The target is a bacterial deoxyuridine 5'-triphosphate nucleotidohydrolase, an enzyme that hydrolyses dUTP to dUMP. The site of interest spans several strands, their adjoining loops and a short stretch of helix, and mixes nonpolar side chains with polar and charged groups.

Target sequence: MSTLRLLRLPHAEGLALPAYETAGSAGLDLRAAVAEDAPLTLEPGARALVPTGLQIALDPGWEAQVRPRSGLALKHGVTCLNTPGTIDSDYRGEVGVILVNLGQAPFVIRRGERIAQMVVAAVAQATVVEVQTLDETARGAGGFGSTGR

The starting design is a 63-residue minibinder with three helices: RHVYSDEFDRMMDLLQRMRRGEASEEEAQQFVRWLYRQLGGEEAAVLAEIVMQQYEEGLAANQ

The two are predicted to dock like this:
Amino acid sequence: MSTLRLLRLPHAEGLALPAYETAGSAGLDLRAAVAEDAPLTLEPGARALVPTGLQIALDPGWEAQVRPRSGLALKHGVTCLNTPGTIDSDYRGEVGVILVNLGQAPFVIRRGERIAQMVVAAVAQATVVEVQTLDETARGAGGFGSTGR
Amino acid sequence: RHVYSDEFDRMMDLLQRMRRGEASEEEAQQFVRWLYRQLGGEEAAVLAEIVMQQYEEGLAANQ
Repeated sequence: MSTLRLLRLPHAEGLALPAYETAGSAGLDLRAAVAEDAPLTLEPGARALVPTGLQIALDPGWEAQVRPRSGLALKHGVTCLNTPGTIDSDYRGEVGVILVNLGQAPFVIRRGERIAQMVVAAVAQATVVEVQTLDETARGAGGFGSTGR
Repeated sequence: RHVYSDEFDRMMDLLQRMRRGEASEEEAQQFVRWLYRQLGGEEAAVLAEIVMQQYEEGLAANQ
């Protein structure tokens, strides 16, 4: 169990903090911290870095990943490219969401709109050891999608 | 940490070419494969359908 510490920046004042919607939810909703009177219009084919107004701190051995919300893709052709949108445990900058509009109509991002989710996951650093040979496996050297047995 | 990559920029350029009917079918499939690498299968499938419709409209406009 890790602790996620959140610091609210001034432009996120009044927004709900991220929360898990249910006990089984994998991620926390991230909301757009744009000004109420200055929504951001994302034209077709455009991308934008959308502020969340949050800074975070994670315990060592943990990361945060920013992932898309599927509803935006289905309804608007909008997604975020956050894989690998990894937030290391020692990152202290504002969490931002990169949205891209792959649809054909402008998408307006309003203050407080849920634009992504953030998943907290354990991560291990490996000890790197050079070897001269590797074990054989059922998958073999086939790479992704191998049918090797 | 830089959130953009050279690959992202190339794919957005490819998308613009697809919309203008200026990409080959092989290039359009490259964009679709890129979507599946970036996203979960359900979301990638939705976006691929949207993008391929734009590509087909671009090809028709070039007739």

All structures and binding outcomes here come from a structure prediction model, and none is measured in an assay. Each step makes one substitution in the binder and compares the result with the reference, the best design up to that point.

## Step 1: Y4F

Computed against the starting design, Y4F is flat for binding. The substitution removes the hydroxyl from an aromatic ring in the binder's N-terminal loop. The model places neither design on the target with confidence, so no contacts can be assigned to either ring. The starting design remains the reference.

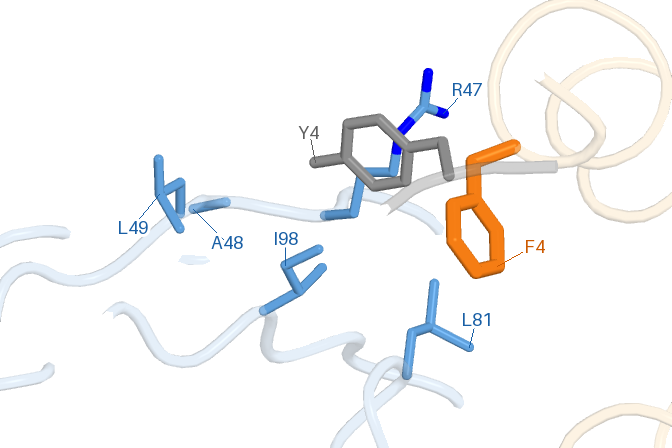
Y4F, with the old side chain in gray, the new one in orange and target residues R47, A48, L49, L81 and I98 in blue. In every panel, a dashed line is a polar contact in that particular model; a bond that most other predictions lack is treated as absent in the text.

## Step 2: Q16S

For Q16S, the model expects binding to hold. A long amide side chain in helix 1 gives way to a short one bearing a hydroxyl, so the position stays polar. The binder's placement remains uncertain, and the substitution is not kept.

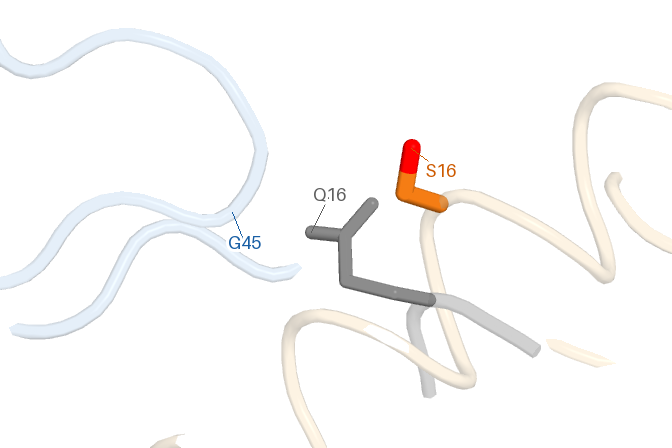
Q16S, shown with target residue G45.

## Step 3: L47T

In the computational screen, L47T is predicted to weaken binding. Threonine is smaller and more polar than leucine and less favorable in a helix, any of which could matter in helix 3. Without a reliable bound structure these explanations cannot be separated. Leucine stays.

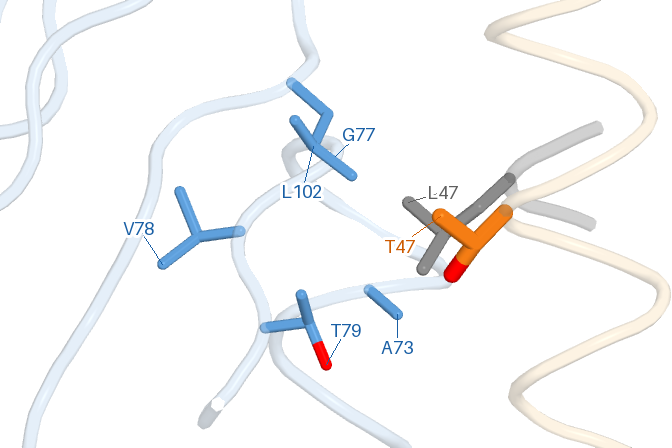
L47T, shown with target residues A73, G77, T79 and L102.

## Step 4: I50E

Relative to the reference, the computed effect of I50E on binding is negative. The substitution puts a carboxylate in place of a hydrophobic side chain in helix 3. Loss of nonpolar surface is a plausible cause, although neither complex is defined well enough to show it. The reference is unchanged.

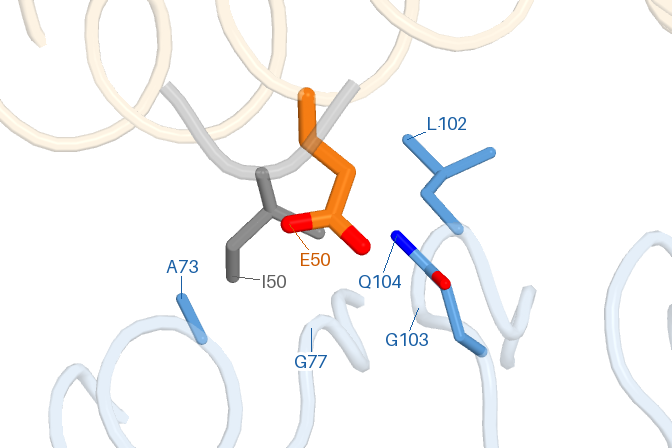
I50E, shown with target residues A73, G77, L102 and Q104.

## Step 5: Q38E

With Q38E, the model expects binding to stay about level. Glutamate preserves the approximate shape of this helix 2 residue while adding a negative charge. The binder still has no settled position on the target, and glutamine is retained.

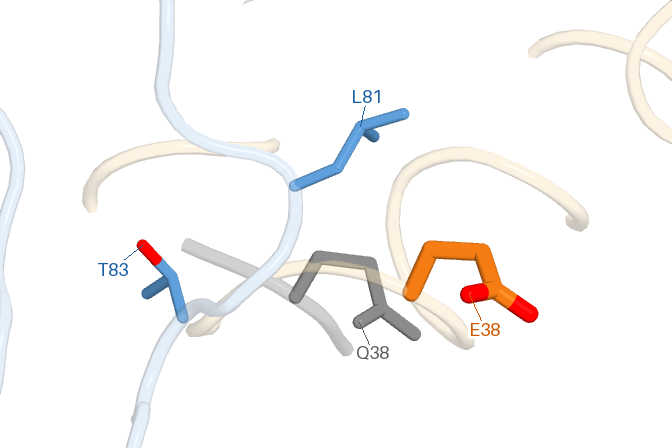
Q38E, shown with target residues L81 and T83.

## Step 6: D9E

The screen predicts that D9E leaves binding essentially unchanged. This helix 1 side chain keeps its charge and grows by one methylene group. The added reach does not produce a well-defined complex, so aspartate stays.

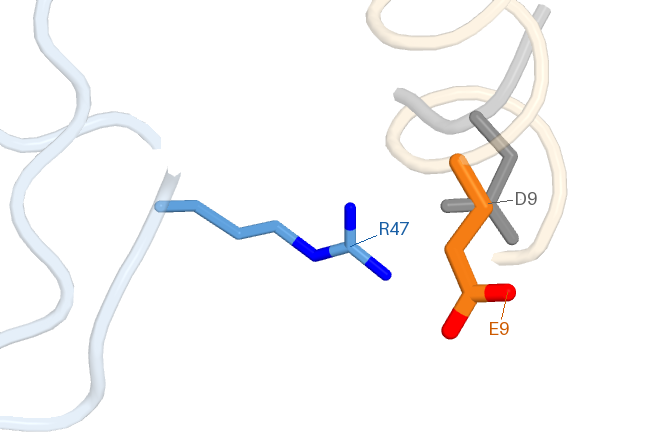
D9E, shown with target residue R47.

## Step 7: Q54N

Q54N is computed to be neutral for binding against the reference. Asparagine holds the same amide group closer to the backbone of helix 3. Any hydrogen-bond partners are unknown because both placements are uncertain, and the substitution is set aside.

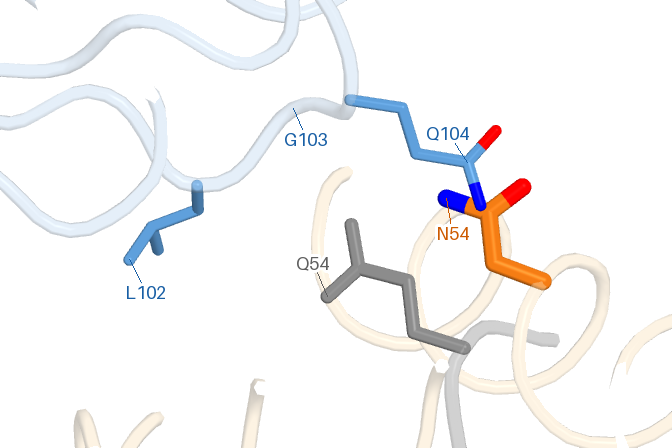
Q54N, shown with target residues L102, G103 and Q104.

## Step 8: L39Q

For L39Q, the model expects binding to fall. A polar amide replaces a hydrophobic side chain in the loop between helices 2 and 3. This may cost packing within the binder or against the target, but there are no dependable contacts to check. Leucine is retained.

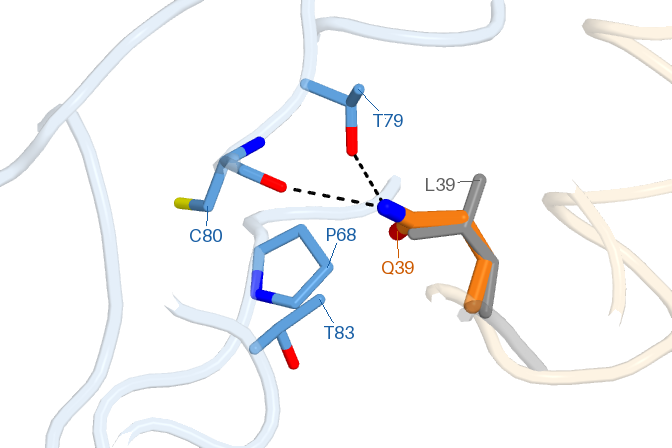
L39Q, shown with target residues P68, T79, C80 and T83.

## Step 9: F31Y

The screen predicts weaker binding for F31Y. Tyrosine adds a hydroxyl to a ring in helix 2, and such a group is costly if buried without a partner. That explanation is tentative, since neither design docks convincingly. Phenylalanine stays.

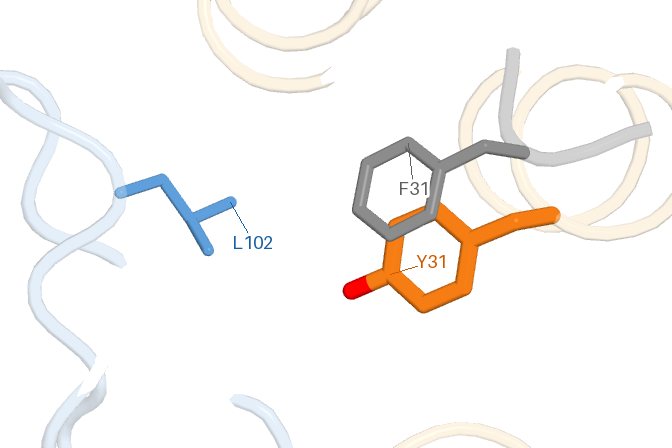
F31Y, shown with target residue L102.

## Step 10: Q53A

Compared with the reference, Q53A is flat for computed binding. Alanine suits a helix, but trimming this polar helix 3 side chain to a methyl group leaves the bound arrangement unresolved. The starting design is still the reference.

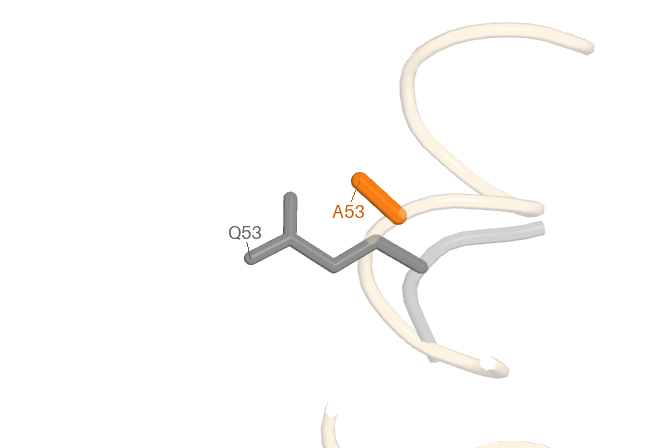
Q53A, with no target residue near enough to be drawn.

## Step 11: F8M

For F8M, the model expects binding to rise sharply. With phenylalanine at this helix 1 position, the binder has no reliable placement. With methionine it takes up a defined one, in which M8 lies against target residues R47, L81 and I98.

Those residues offer two branched hydrophobic side chains and the aliphatic stem of an arginine. A flexible, unbranched methionine can probably follow this surface where a rigid ring fits poorly. F8M is carried forward into the new reference.

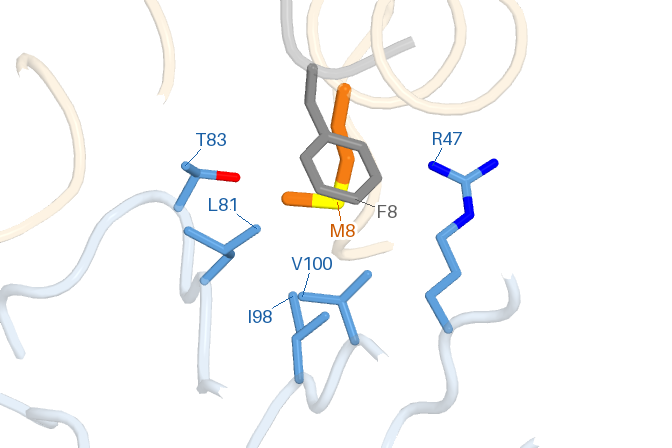
F8M, shown with target residues R47, L81, T83, I98 and V100.

## Step 12: Y4V

In the screen, Y4V is predicted to weaken binding greatly. In the reference, the binder's Y4 reaches from the N-terminal loop to rest against target R47 and I98, and it forms a hydrogen bond with the backbone of target L49. Valine maintains no consistent contact with the target. It is probably too short to span the gap, and its side chain cannot form a hydrogen bond. Tyrosine is retained.

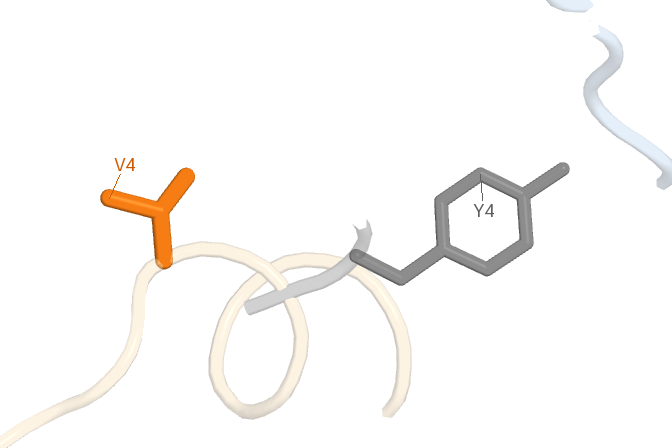
Y4V, with the old binder superimposed on the new pose and no target residue near enough to be drawn.

## Step 13: V51W

Computed against the reference, V51W is strongly negative for binding. The binder's V51, in helix 3, sits against target L102, whereas the tryptophan variant can no longer be placed with confidence. The likely reason is that the large indole ring does not fit a space suited to valine, even though both side chains are hydrophobic. The substitution is discarded.

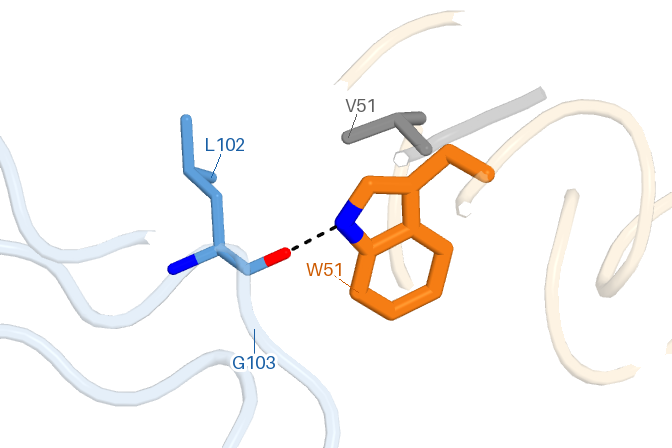
V51W, shown with target residues L102 and G103.

## Step 14: L47I

With L47I, the model expects a steep fall in binding. The binder's L47 extends from helix 3 to meet target A73, G77, T79 and L102, and with isoleucine the complex loses its defined arrangement.

The two side chains are isomers, which points to shape as the cause. Isoleucine branches next to the backbone, as does the threonine that lowers predicted binding in step 3. Branching there may suit neither the helix nor the close fit against small target residues. Leucine stays.

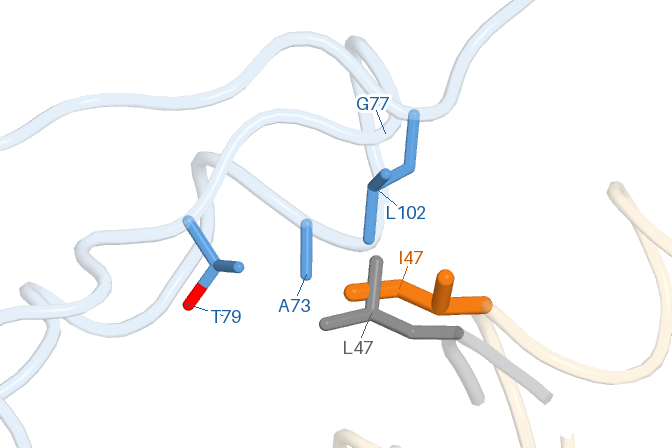
L47I, shown with target residues A73, G77, T79 and L102.

## Step 15: L35M

The screen predicts that L35M weakens binding. Both leucine and methionine at this helix 2 position only graze target L102, so the contacts do not explain the loss. An effect on the binder's internal packing is possible. The reference is unchanged.

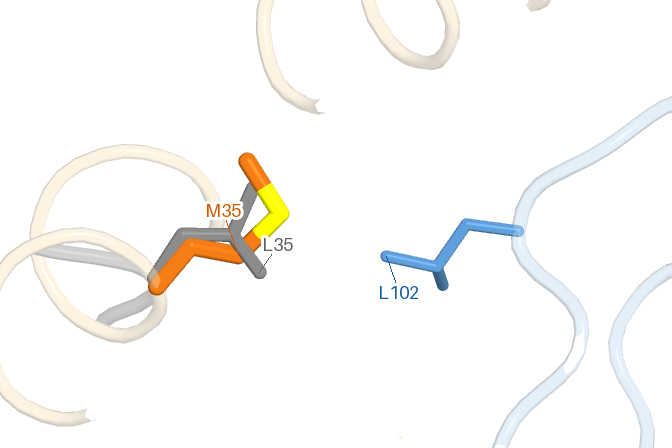
L35M, shown with target residue L102.

## Step 16: L15F

Relative to the reference, the computed effect of L15F on binding is positive. Leucine in helix 1 makes only marginal contact with target G45 and L102, while phenylalanine packs against both. The binder's F31 also gains contact with target L102.

Glycine has no side chain, so a flat ring can approach its backbone closely, and the larger residue appears to fill space that leucine leaves open. L15F joins F8M in the reference.

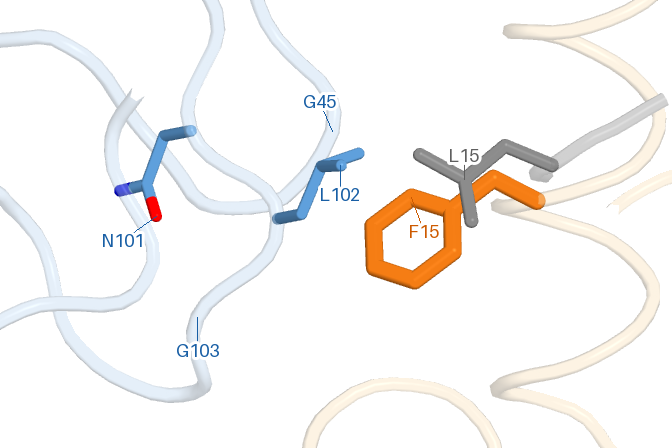
L15F, shown with target residues G45, N101, L102 and G103.

## Step 17: Y4F

For Y4F, now made alongside F8M and L15F, the model expects binding to hold. Phenylalanine loses the hydrogen bond to the backbone of target L49, but keeps the contacts with target R47 and I98 and adds one with A48. Taken with the large predicted loss for valine, this suggests that the aromatic ring matters more than the hydroxyl. The reference keeps tyrosine.

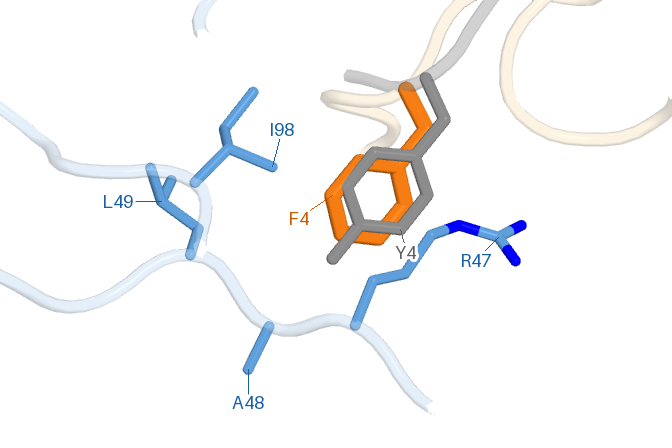
Y4F, shown with target residues R47, A48, L49 and I98.

## Step 18: M8L

In the screen, M8L is predicted to leave binding about the same. In the current reference, M8 contacts target R47 and L81, and leucine reaches the same pair. The gain in step 11 therefore seems to need neither sulfur nor an unbranched chain, and more likely reflects an aliphatic side chain replacing a bulky ring. Methionine is retained.

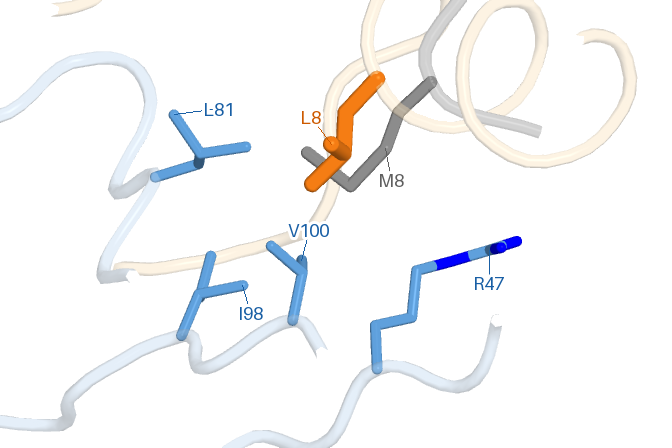
M8L, shown with target residues R47, L81, I98 and V100.

## Step 19: E43S

Computed against the reference, E43S is negative for binding. The binder's E43, early in helix 3, lies along target P68 and A73 and forms a hydrogen bond with target T79. Serine keeps only a glancing contact with P68, presumably because it is too short to do more. The binder's L39 gains contact with target T79, but this evidently does not compensate. Glutamate stays.

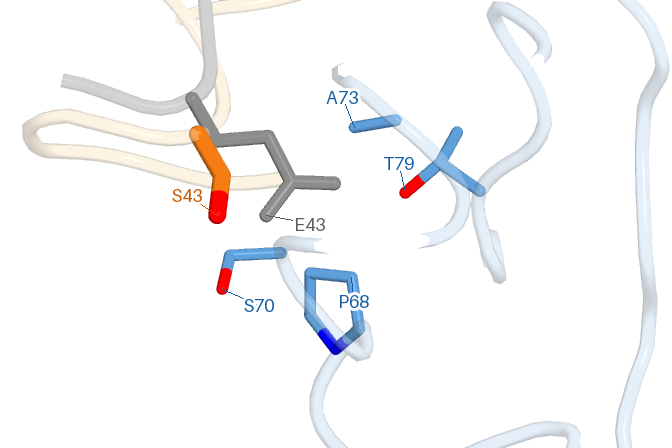
E43S, shown with target residues P68, S70, A73 and T79.

## Final design

The best design is the reference established in step 16, which carries F8M and L15F. Its predicted binding is far better than that of the starting design, and its interface is modelled with confidence.

Final sequence: RHVYSDEMDRMMDLFQRMRRGEASEEEAQQFVRWLYRQLGGEEAAVLAEIVMQQYEEGLAANQ

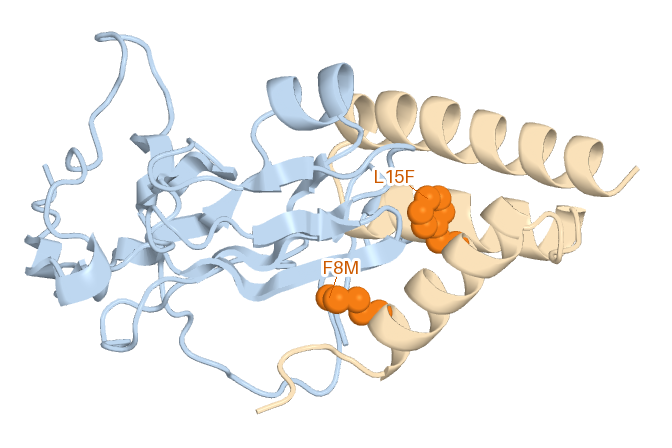
The final complex, with the target in pale blue, the binder in pale orange and the side chains introduced by F8M and L15F as orange spheres.

## What the target wants from a binder

The predictions favor closely fitted hydrophobic side chains around target L102, L81 and R47. Binder residues M12, F15, F31, L47 and V51 converge on target L102, while M8, W34, Q38 and L39 cover target L81. Size preferences differ by position. In the binder, position 8 favors methionine or leucine, position 15 favors phenylalanine over leucine, and position 4 favors an aromatic ring, with or without a hydroxyl. Leucine at 47 and valine at 51 do better than the alternatives tried.

Polar contacts accompany this packing. Binder position 43 favors glutamate, which is long enough to reach target T79. The final model also shows a salt bridge from binder D9 to target R47, and hydrogen bonds from binder Q38, Q54 and E57 to target T83, the L102 backbone and Q104, respectively. Their importance is uncertain, because positions 9, 38 and 54 are varied only before the binder has a defined placement, and position 57 is never varied.

The predictions argue most strongly against phenylalanine at binder position 8, valine at 4, isoleucine at 47 and tryptophan at 51. They also disfavor serine at 43, methionine at 35, and the more polar replacements tried at 31, 39, 47 and 50.